Editing a nanobody against a Burkholderiales NUDIX protein

The target, a NUDIX domain-containing protein from Burkholderiales: MTRMQSVVDVHVLFLNDQNECLFIQRANTGHRDGQYSLVAGHLEPGESIEACAIRESMEEAGVTIAPGTLDFALVMRRDSEQNRISFFLSCRSWEGVLTNMEPHKCSGFVWAKLDYPPAPTVDYVANALERIREGVQLADFKP

The starting nanobody, numbered sequentially along its chain: EVQLVESGGGLVQAGGSLRLSCVASGINSDLGMMAWYRQPPGNERDWVATIYRDLTNYADSVKGRFTVSRDNAKNTLYLQMNSLEPEDTATYYCWDVRREIWGQGTLVTVSS

Here is the predicted structure of the unmutated complex.
């Protein structure tokens, strides 16, 4: 009997003083290019959820997040071929200036309100933002 | 068990230089994302610098004066501190992001 396997990824909602969230536009990735998403990446072996968020934020946006300053927002199971578990953490405090560190995979950053994300936003990301606004902590998503 | 041990702190006159080291022991893989923080007397820890692969980032108060680097063969993180000012007086800590551990700290005192 084979256990179901899942890919774990972690997303970071950078929230500014005006309650806008940072979106990144995908480019040249082969998947959903031109759509907006969040700073995010896969959990590596032996890595905590917080450590993954901190690492991806430096890698993609060039900022340092201090330990203990991320807040839980949502966990979502994505019922897809990969069977993903997606964590969403919010961040209101960071060191450095948010900078597009991967311009070959990201065409730009934009600030937008959670209830009016840029068009088009990746489907599960748009759903997650709606769930977060509703105060939901656990969601299932089927594309 | 993994430990981080800072060294190289001490007393230095304003305008002087120091190099801090942070040696990671009990590690059997390369260092990942690492950072330097400092805690001035009676204050909270403040971020100083971060290094991840070829990426480095610095607090505005130390840009141009401090340089973070590492030697993966020795599992050692460095902080080169130049043009030291009395405001740089603090206990300096290294932090390993992936392992979520702090060093014990090394004291830097900058006299005017």
């Amino acid at each position: 009997m084979t256990r179901m396997q899942s890919v774990v990824d972690v997303h970071v909602l950078f929230l500014n003083d005006q309650n806008e969230c940072l979106f990144i536009q995908r480019a040249n990735t082969g998947h959903r290019d031109g759509q907006y998403s969040l700073v995010a990446g896969h959990l590596e072996p032996g890595e905590s959820i917080e450590a993954c968020a901190i690492r991806e934020s430096m890698e993609e946006a060039g900022v340092t997040i201090a330990p203990g300053t991320l807040d839980f927002a949502l966990v979502m199971r994505r019922d897809s071929e990969q069977n993903r578990i997606s964590f969403f953490l919010s961040c209101r405090s960071w060191e450095g200036v948010l900078t597009n560190m991967e311009p070959h995979k990201c065409s730009g950053f934009v600030w937008a309100k959670l209830d009016y994300p840029p068009a088009p936003t990746v489907d599960y990301v748009a759903n997650a933002l709606e769930r977060i606004r509703e105060g939901v902590q656990l969601a299932d998503f089927k594309p | 068990e993994v430990q981080l041990v800072e060294s190289g702190g001490g007393l230095v006159q304003a305008g002087g230089s120091l190099r801090l080291s942070c040696v990671a022991s009990g590690i059997n893989s390369d260092l990942g994302m690492m950072a330097w923080y400092r805690q001035p007397p009676g204050n909270e820890r403040d971020w100083v610098a971060t290094i991840y692969r070829d990426l480095t980032n610095y607090a505005d108060s130390v840009k141009g004066r401090f340089t973070v680097s590492r030697d993966n063969a020795k599992n050692t993180l460095y902080l080169q501190m130049n043009s030291l000012e009395p405001e740089d007086t603090a206990t300096y800590y290294c932090w390993d992001v992936r392992r979520e551990i702090w060093g014990q700290g090394t004291l830097v005192t900058v006299s005017s």

All structures and binding effects here were computed, not measured.

The first mutant was Thr50Val/Thr56Trp/Arg98Gln, and its predicted outcome was a decline in binding from the starting baseline. In CDR2, valine could not keep Thr50's hydrogen bond to target Thr64, while Trp56, like the threonine, only grazed target Met58. In CDR3, Gln98 bonded to the target backbone at Gly46 instead of Pro45. The pose shifted, and binder Tyr52 lost target Glu59.

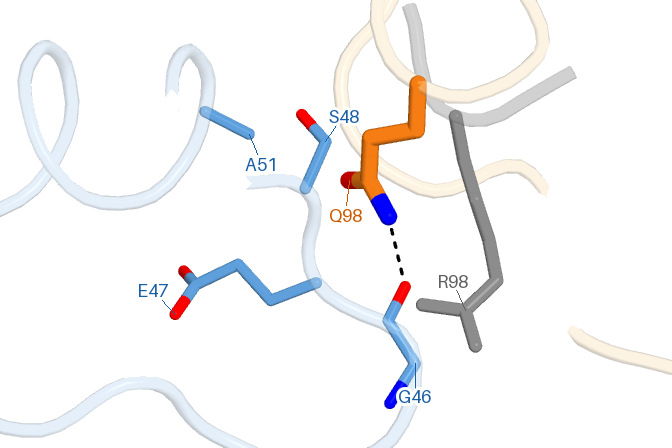
Arg98Gln near target Gly46, Ser48 and Ala51, with the old binder overlaid on the new pose, the old side chain gray, the new one orange and target residues blue. These views use one predicted model apiece and draw its polar contacts as dashes; a bond that most other predictions lack is treated as absent in the text.

Arg53Tyr/Arg98Thr was a large predicted loss for binding. Arg53, in CDR2, had formed a salt bridge with target Glu59, whereas the uncharged tyrosine found no steady partner. Thr98 rested against target Glu47, giving up the bond to Pro45. Either loss could have mattered.

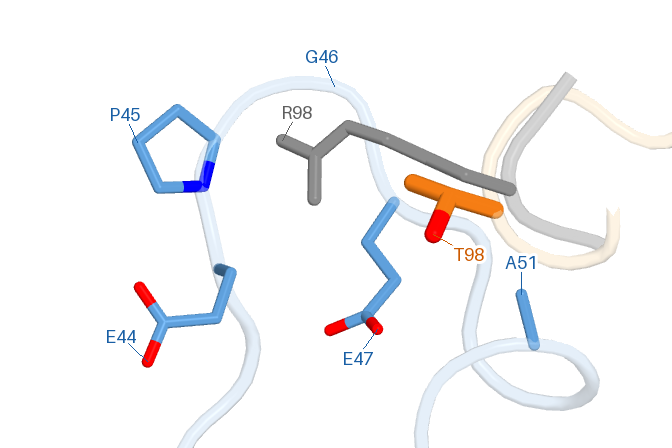
Arg98Thr beside target Pro45 and Glu47.

Once Thr50Ser/Tyr52Gln/Leu55Asn was introduced, the nanobody became a much weaker binder in the model. Ser50 and Gln52 preserved the hydrogen bonds to target Thr64 and Glu59, but glutamine lacked the ring's contact with target Arg55. Asn55 settled against target Met101. Hydrogen bonds alone seemed insufficient where CDR2 had shed nonpolar surface.

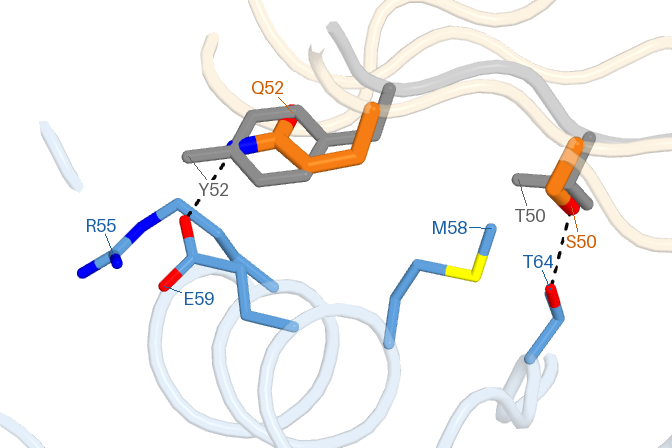
Tyr52Gln and Thr50Ser with target Arg55, Met58, Glu59 and Thr64.

The Tyr52Val/Arg53Lys/Thr56Phe variant was predicted to be less able to bind. Lys53 kept the salt bridge, and Phe56 stayed peripheral. Val52 touched target Met58 but no longer Arg55 or Glu59, suggesting it was too short to span that helix. Binder Met33 also slipped off target Ile54 and Met58.

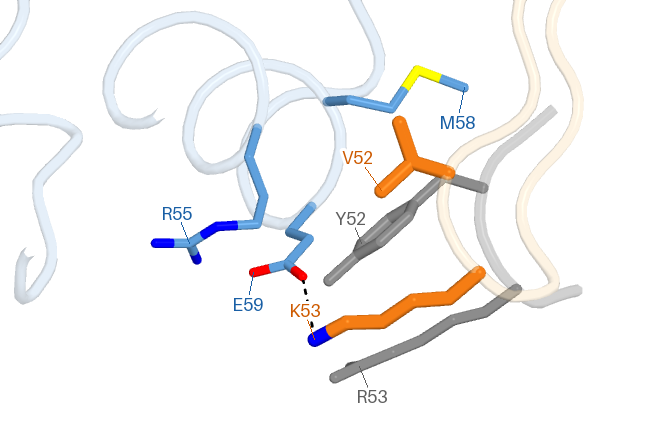
Tyr52Val and Arg53Lys facing target Arg55, Met58 and Glu59.

Next came Thr56Val/Val97Ile/Arg98Gly, and the computed outcome was a steep decline. The model could not place this binder reliably. Val97 had sat against target Ala51 and Ile54, and glycine removed the side chain at neighbouring position 98, but no single cause could be identified.

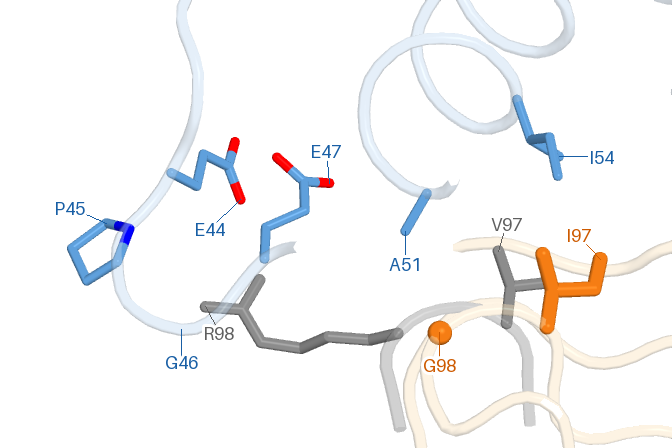
Arg98Gly and Val97Ile near target Pro45, Ala51 and Ile54.

Asn28Thr/Leu31Gly was a predicted gain for binding and became the baseline. Neither CDR1 position touched the target steadily before or after, so direct contacts did not explain it. Glycine may have let the loop adopt a more suitable shape.

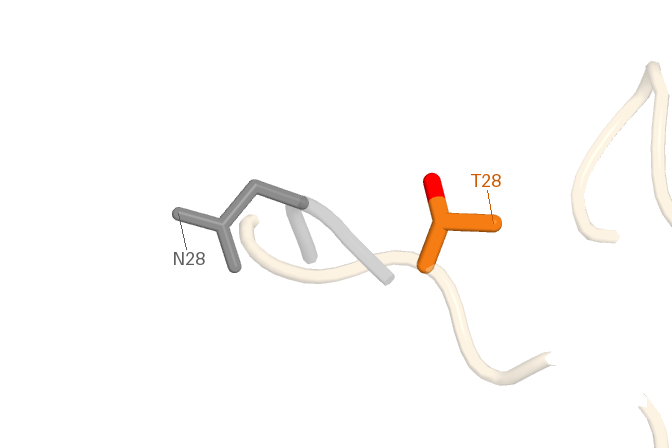
Asn28Thr, with the old binder overlaid on the new pose and no target residue close enough to draw.

With Thr56Pro/Glu100Met, the nanobody became a far weaker binder in the prediction, and its placement was uncertain. Methionine removed a negative charge near target Glu50, but also the CDR3 glutamate that had hydrogen-bonded to target Ser48. Proline, which restricts the backbone, might separately have distorted CDR2.

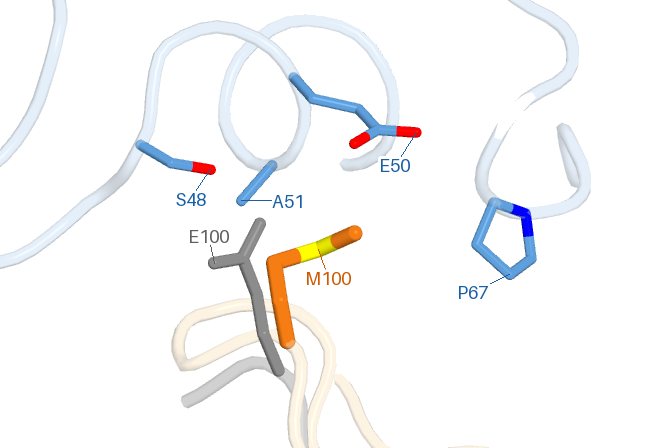
Glu100Met near target Ser48, Glu50 and Pro67.

The Tyr52Asn/Arg98Met variant was expected to be much less able to bind. Asn52 hydrogen-bonded to target Glu59 but surrendered the ring's broad contact with the helix. In this baseline, Arg98 had made a salt bridge with target Glu44 besides its Pro45 bond. Methionine could supply neither and lay against target Gly46 and Glu47.

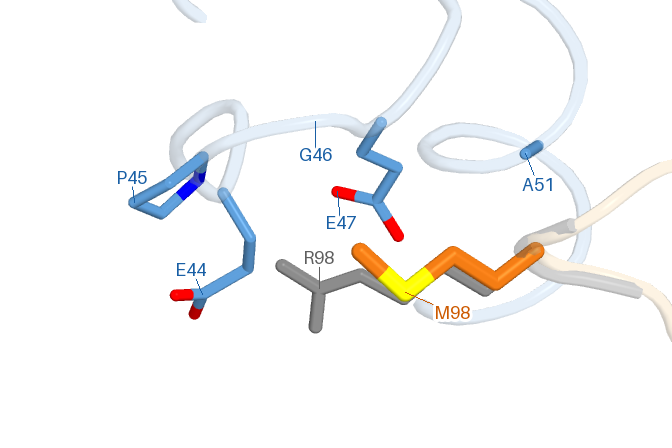
Arg98Met beside target Glu44, Pro45, Gly46 and Glu47.

The binder then received Arg53Leu/Arg98Ser, with a sharp decline in predicted binding. No dependable pose emerged. Both arginines had paired with target glutamates, Glu59 and Glu44 respectively, so removing those positive charges together was a plausible cause.

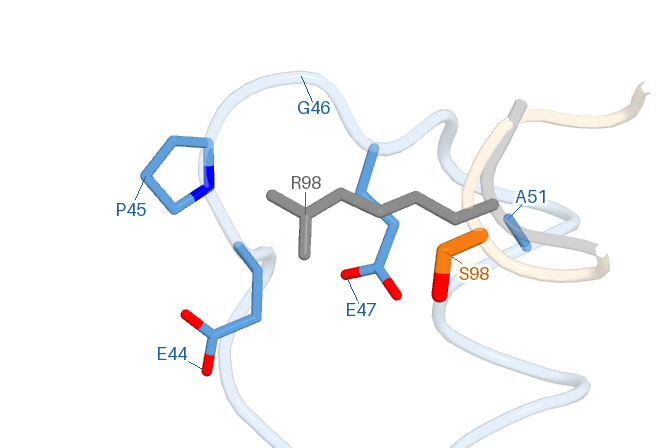
Arg98Ser near target Glu44 and Pro45.

Asn57Lys/Arg98Phe was a computed gain for binding and was carried forward. In CDR2, Asn57 had bonded to the backbone of target Gly62; the longer lysine lay along target Met58 and Gly62 and hydrogen-bonded to Thr99. As the pose shifted, Phe98 left the target loop for Ala51, Ile54 and Arg55 on the helix, displacing binder Val97. An aromatic ring plausibly suited that largely nonpolar patch, though the edits were not tested separately.

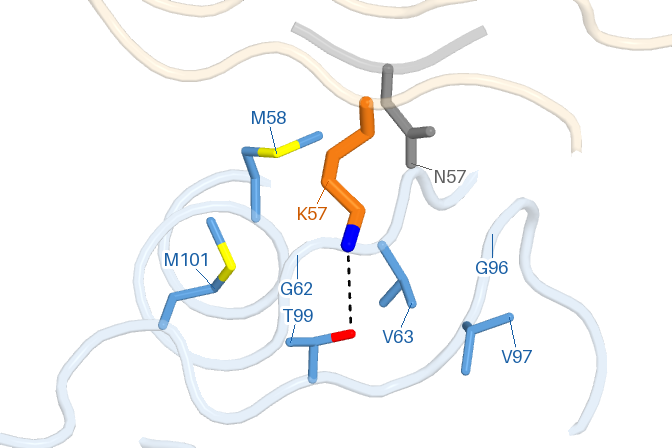
Asn57Lys with target Met58, Gly62 and Thr99.

Once Met33Leu/Lys57Gln/Phe98Ile was introduced, the nanobody became a weaker binder in the model. Leu33, in CDR1, retained methionine's contacts with target Ile54 and Met58. The pose moved again: Gln57 bonded to target Gly62 rather than Thr99, and Ile98 left the helix for target Gly46 and Glu47, largely undoing the previous rearrangement.

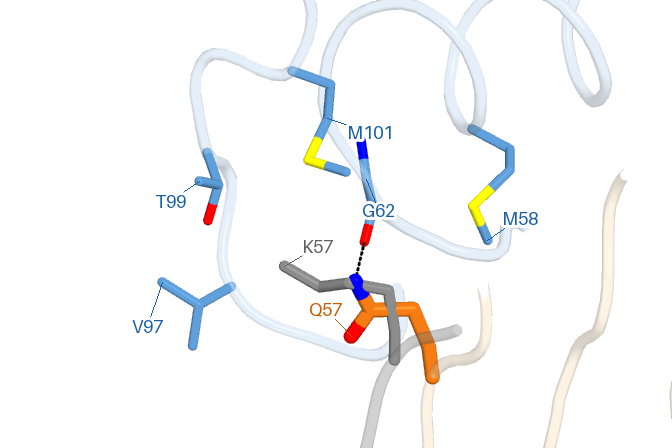
Lys57Gln with target Met58, Gly62 and Thr99.

The Gly32Asp/Arg53Lys/Leu55Ile variant was predicted to be better able to bind and became the baseline. Position 32, in CDR1, still had no steady contact, and Lys53 maintained the salt bridge to target Glu59. Ile55 touched target Met58 and Met101, where leucine had touched Met58 and Glu59, perhaps a better nonpolar match. Binder Tyr52 regained its hydrogen bond to Glu59, while Lys57 lost its own to target Thr99.

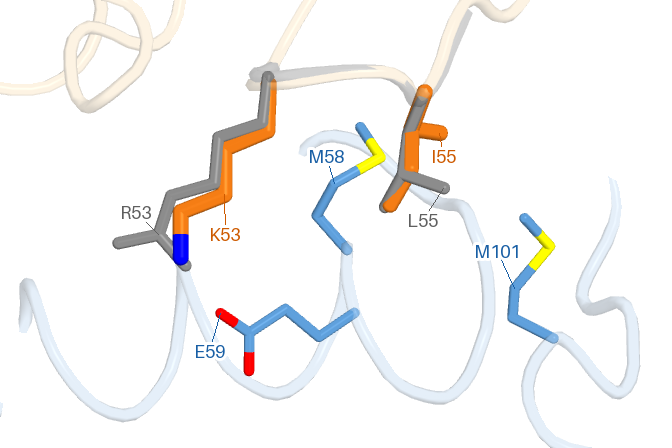
Leu55Ile and Arg53Lys with target Met58, Glu59 and Met101.

The next change was Thr50Asn/Lys57Ser, and the modelled outcome was a large decline. Asn50 kept threonine's contacts with target Met58 and Thr64. Ser57 bonded to the target's Gly62 backbone but lost lysine's contact with Met101, hinting that reach mattered here.

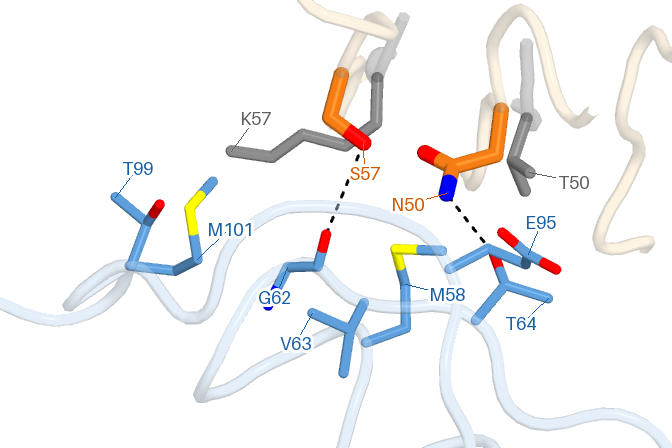
Thr50Asn and Lys57Ser with target Met58, Gly62, Thr64 and Met101.

Tyr52Phe/Ile55Leu was roughly binding-neutral in the prediction, so the baseline stayed. Phe52 covered target Arg55, Met58 and Glu59 without a hydrogen bond, and Leu55 kept target Met58 but lost Met101. Both the tyrosine hydroxyl and that Met101 contact therefore appeared dispensable.

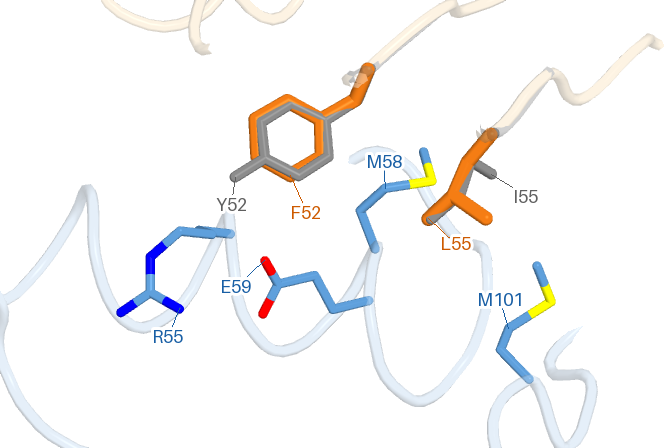
Tyr52Phe and Ile55Leu with target Arg55, Met58, Glu59 and Met101.

With Tyr52Arg/Lys57Trp/Phe98Val, the nanobody became a much weaker predicted binder, with no trustworthy placement. The edits removed both rings lying on the target helix and put a bulky one where Lys57 had met target Gly62 and Met101. Their effects could not be separated.

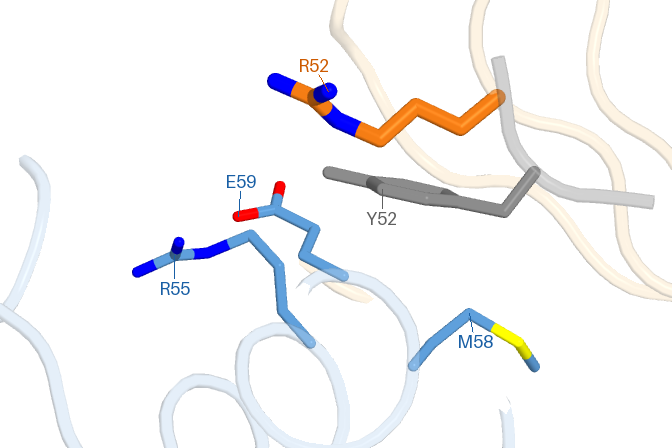
Tyr52Arg near target Arg55, Met58 and Glu59.

The Tyr52Leu/Phe98Tyr variant was expected to be about as able to bind as the baseline, and was not kept. Leu52 retained contact with target Met58 and Glu59, suggesting that a sizeable aliphatic side chain could replace the ring. Tyr98 left the helix, bonded to the target's Pro45 backbone and lay against Gly46 and Glu47, apparently a workable alternative.

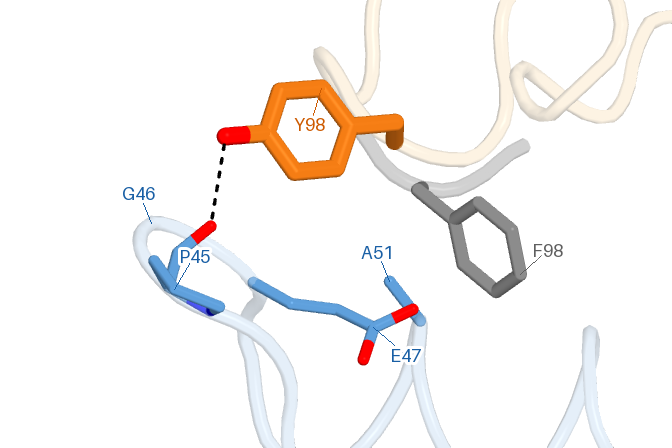
Phe98Tyr near target Pro45, Gly46 and Glu47, with the old binder overlaid on the new pose.

The best design combined Asn28Thr/Leu31Gly/Gly32Asp/Arg53Lys/Leu55Ile/Asn57Lys/Arg98Phe. It was predicted to bind far better than the start, with a confidently modelled interface.

Its sequence: EVQLVESGGGLVQAGGSLRLSCVASGITSDGDMMAWYRQPPGNERDWVATIYKDITKYADSVKGRFTVSRDNAKNTLYLQMNSLEPEDTATYYCWDVFREIWGQGTLVTVSS

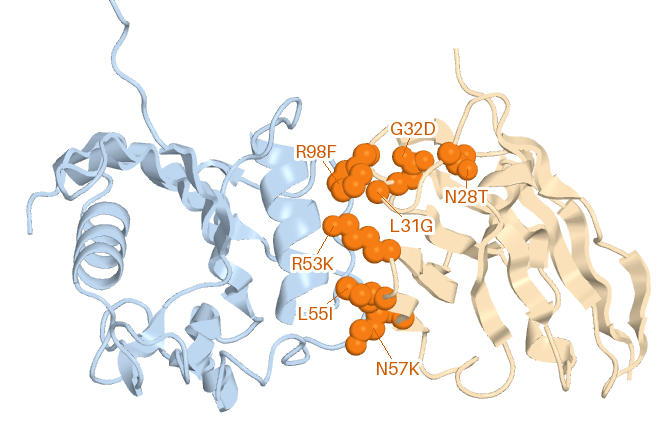
The final complex, with the target pale blue, the binder pale orange and side chains that differ from the start as orange spheres.

Since every mutant combined edits, the lessons remained inferences. The predictions favored nonpolar cover for the target helix from Ala51 to Glu59: Met33 against Ile54 and Met58, tyrosine, phenylalanine or leucine at binder position 52, isoleucine or leucine at 55, and an aromatic ring at 98. They also favored lysine or arginine at 53 opposite target Glu59, Lys57 reaching toward target Met101, and Thr50 bonding to target Thr64. Around this core, framework Trp47 met target Glu95 and Gly96, and CDR3 Trp95 met target Ala66 and Pro67.

The predictions argued against small or strongly polar residues at binder position 52, losing the charge at 53, and small or aliphatic residues at 98. Every mutant that replaced Thr50, Thr56 or Lys57 also fared worse, even when the new side chain still offered a hydrogen bond.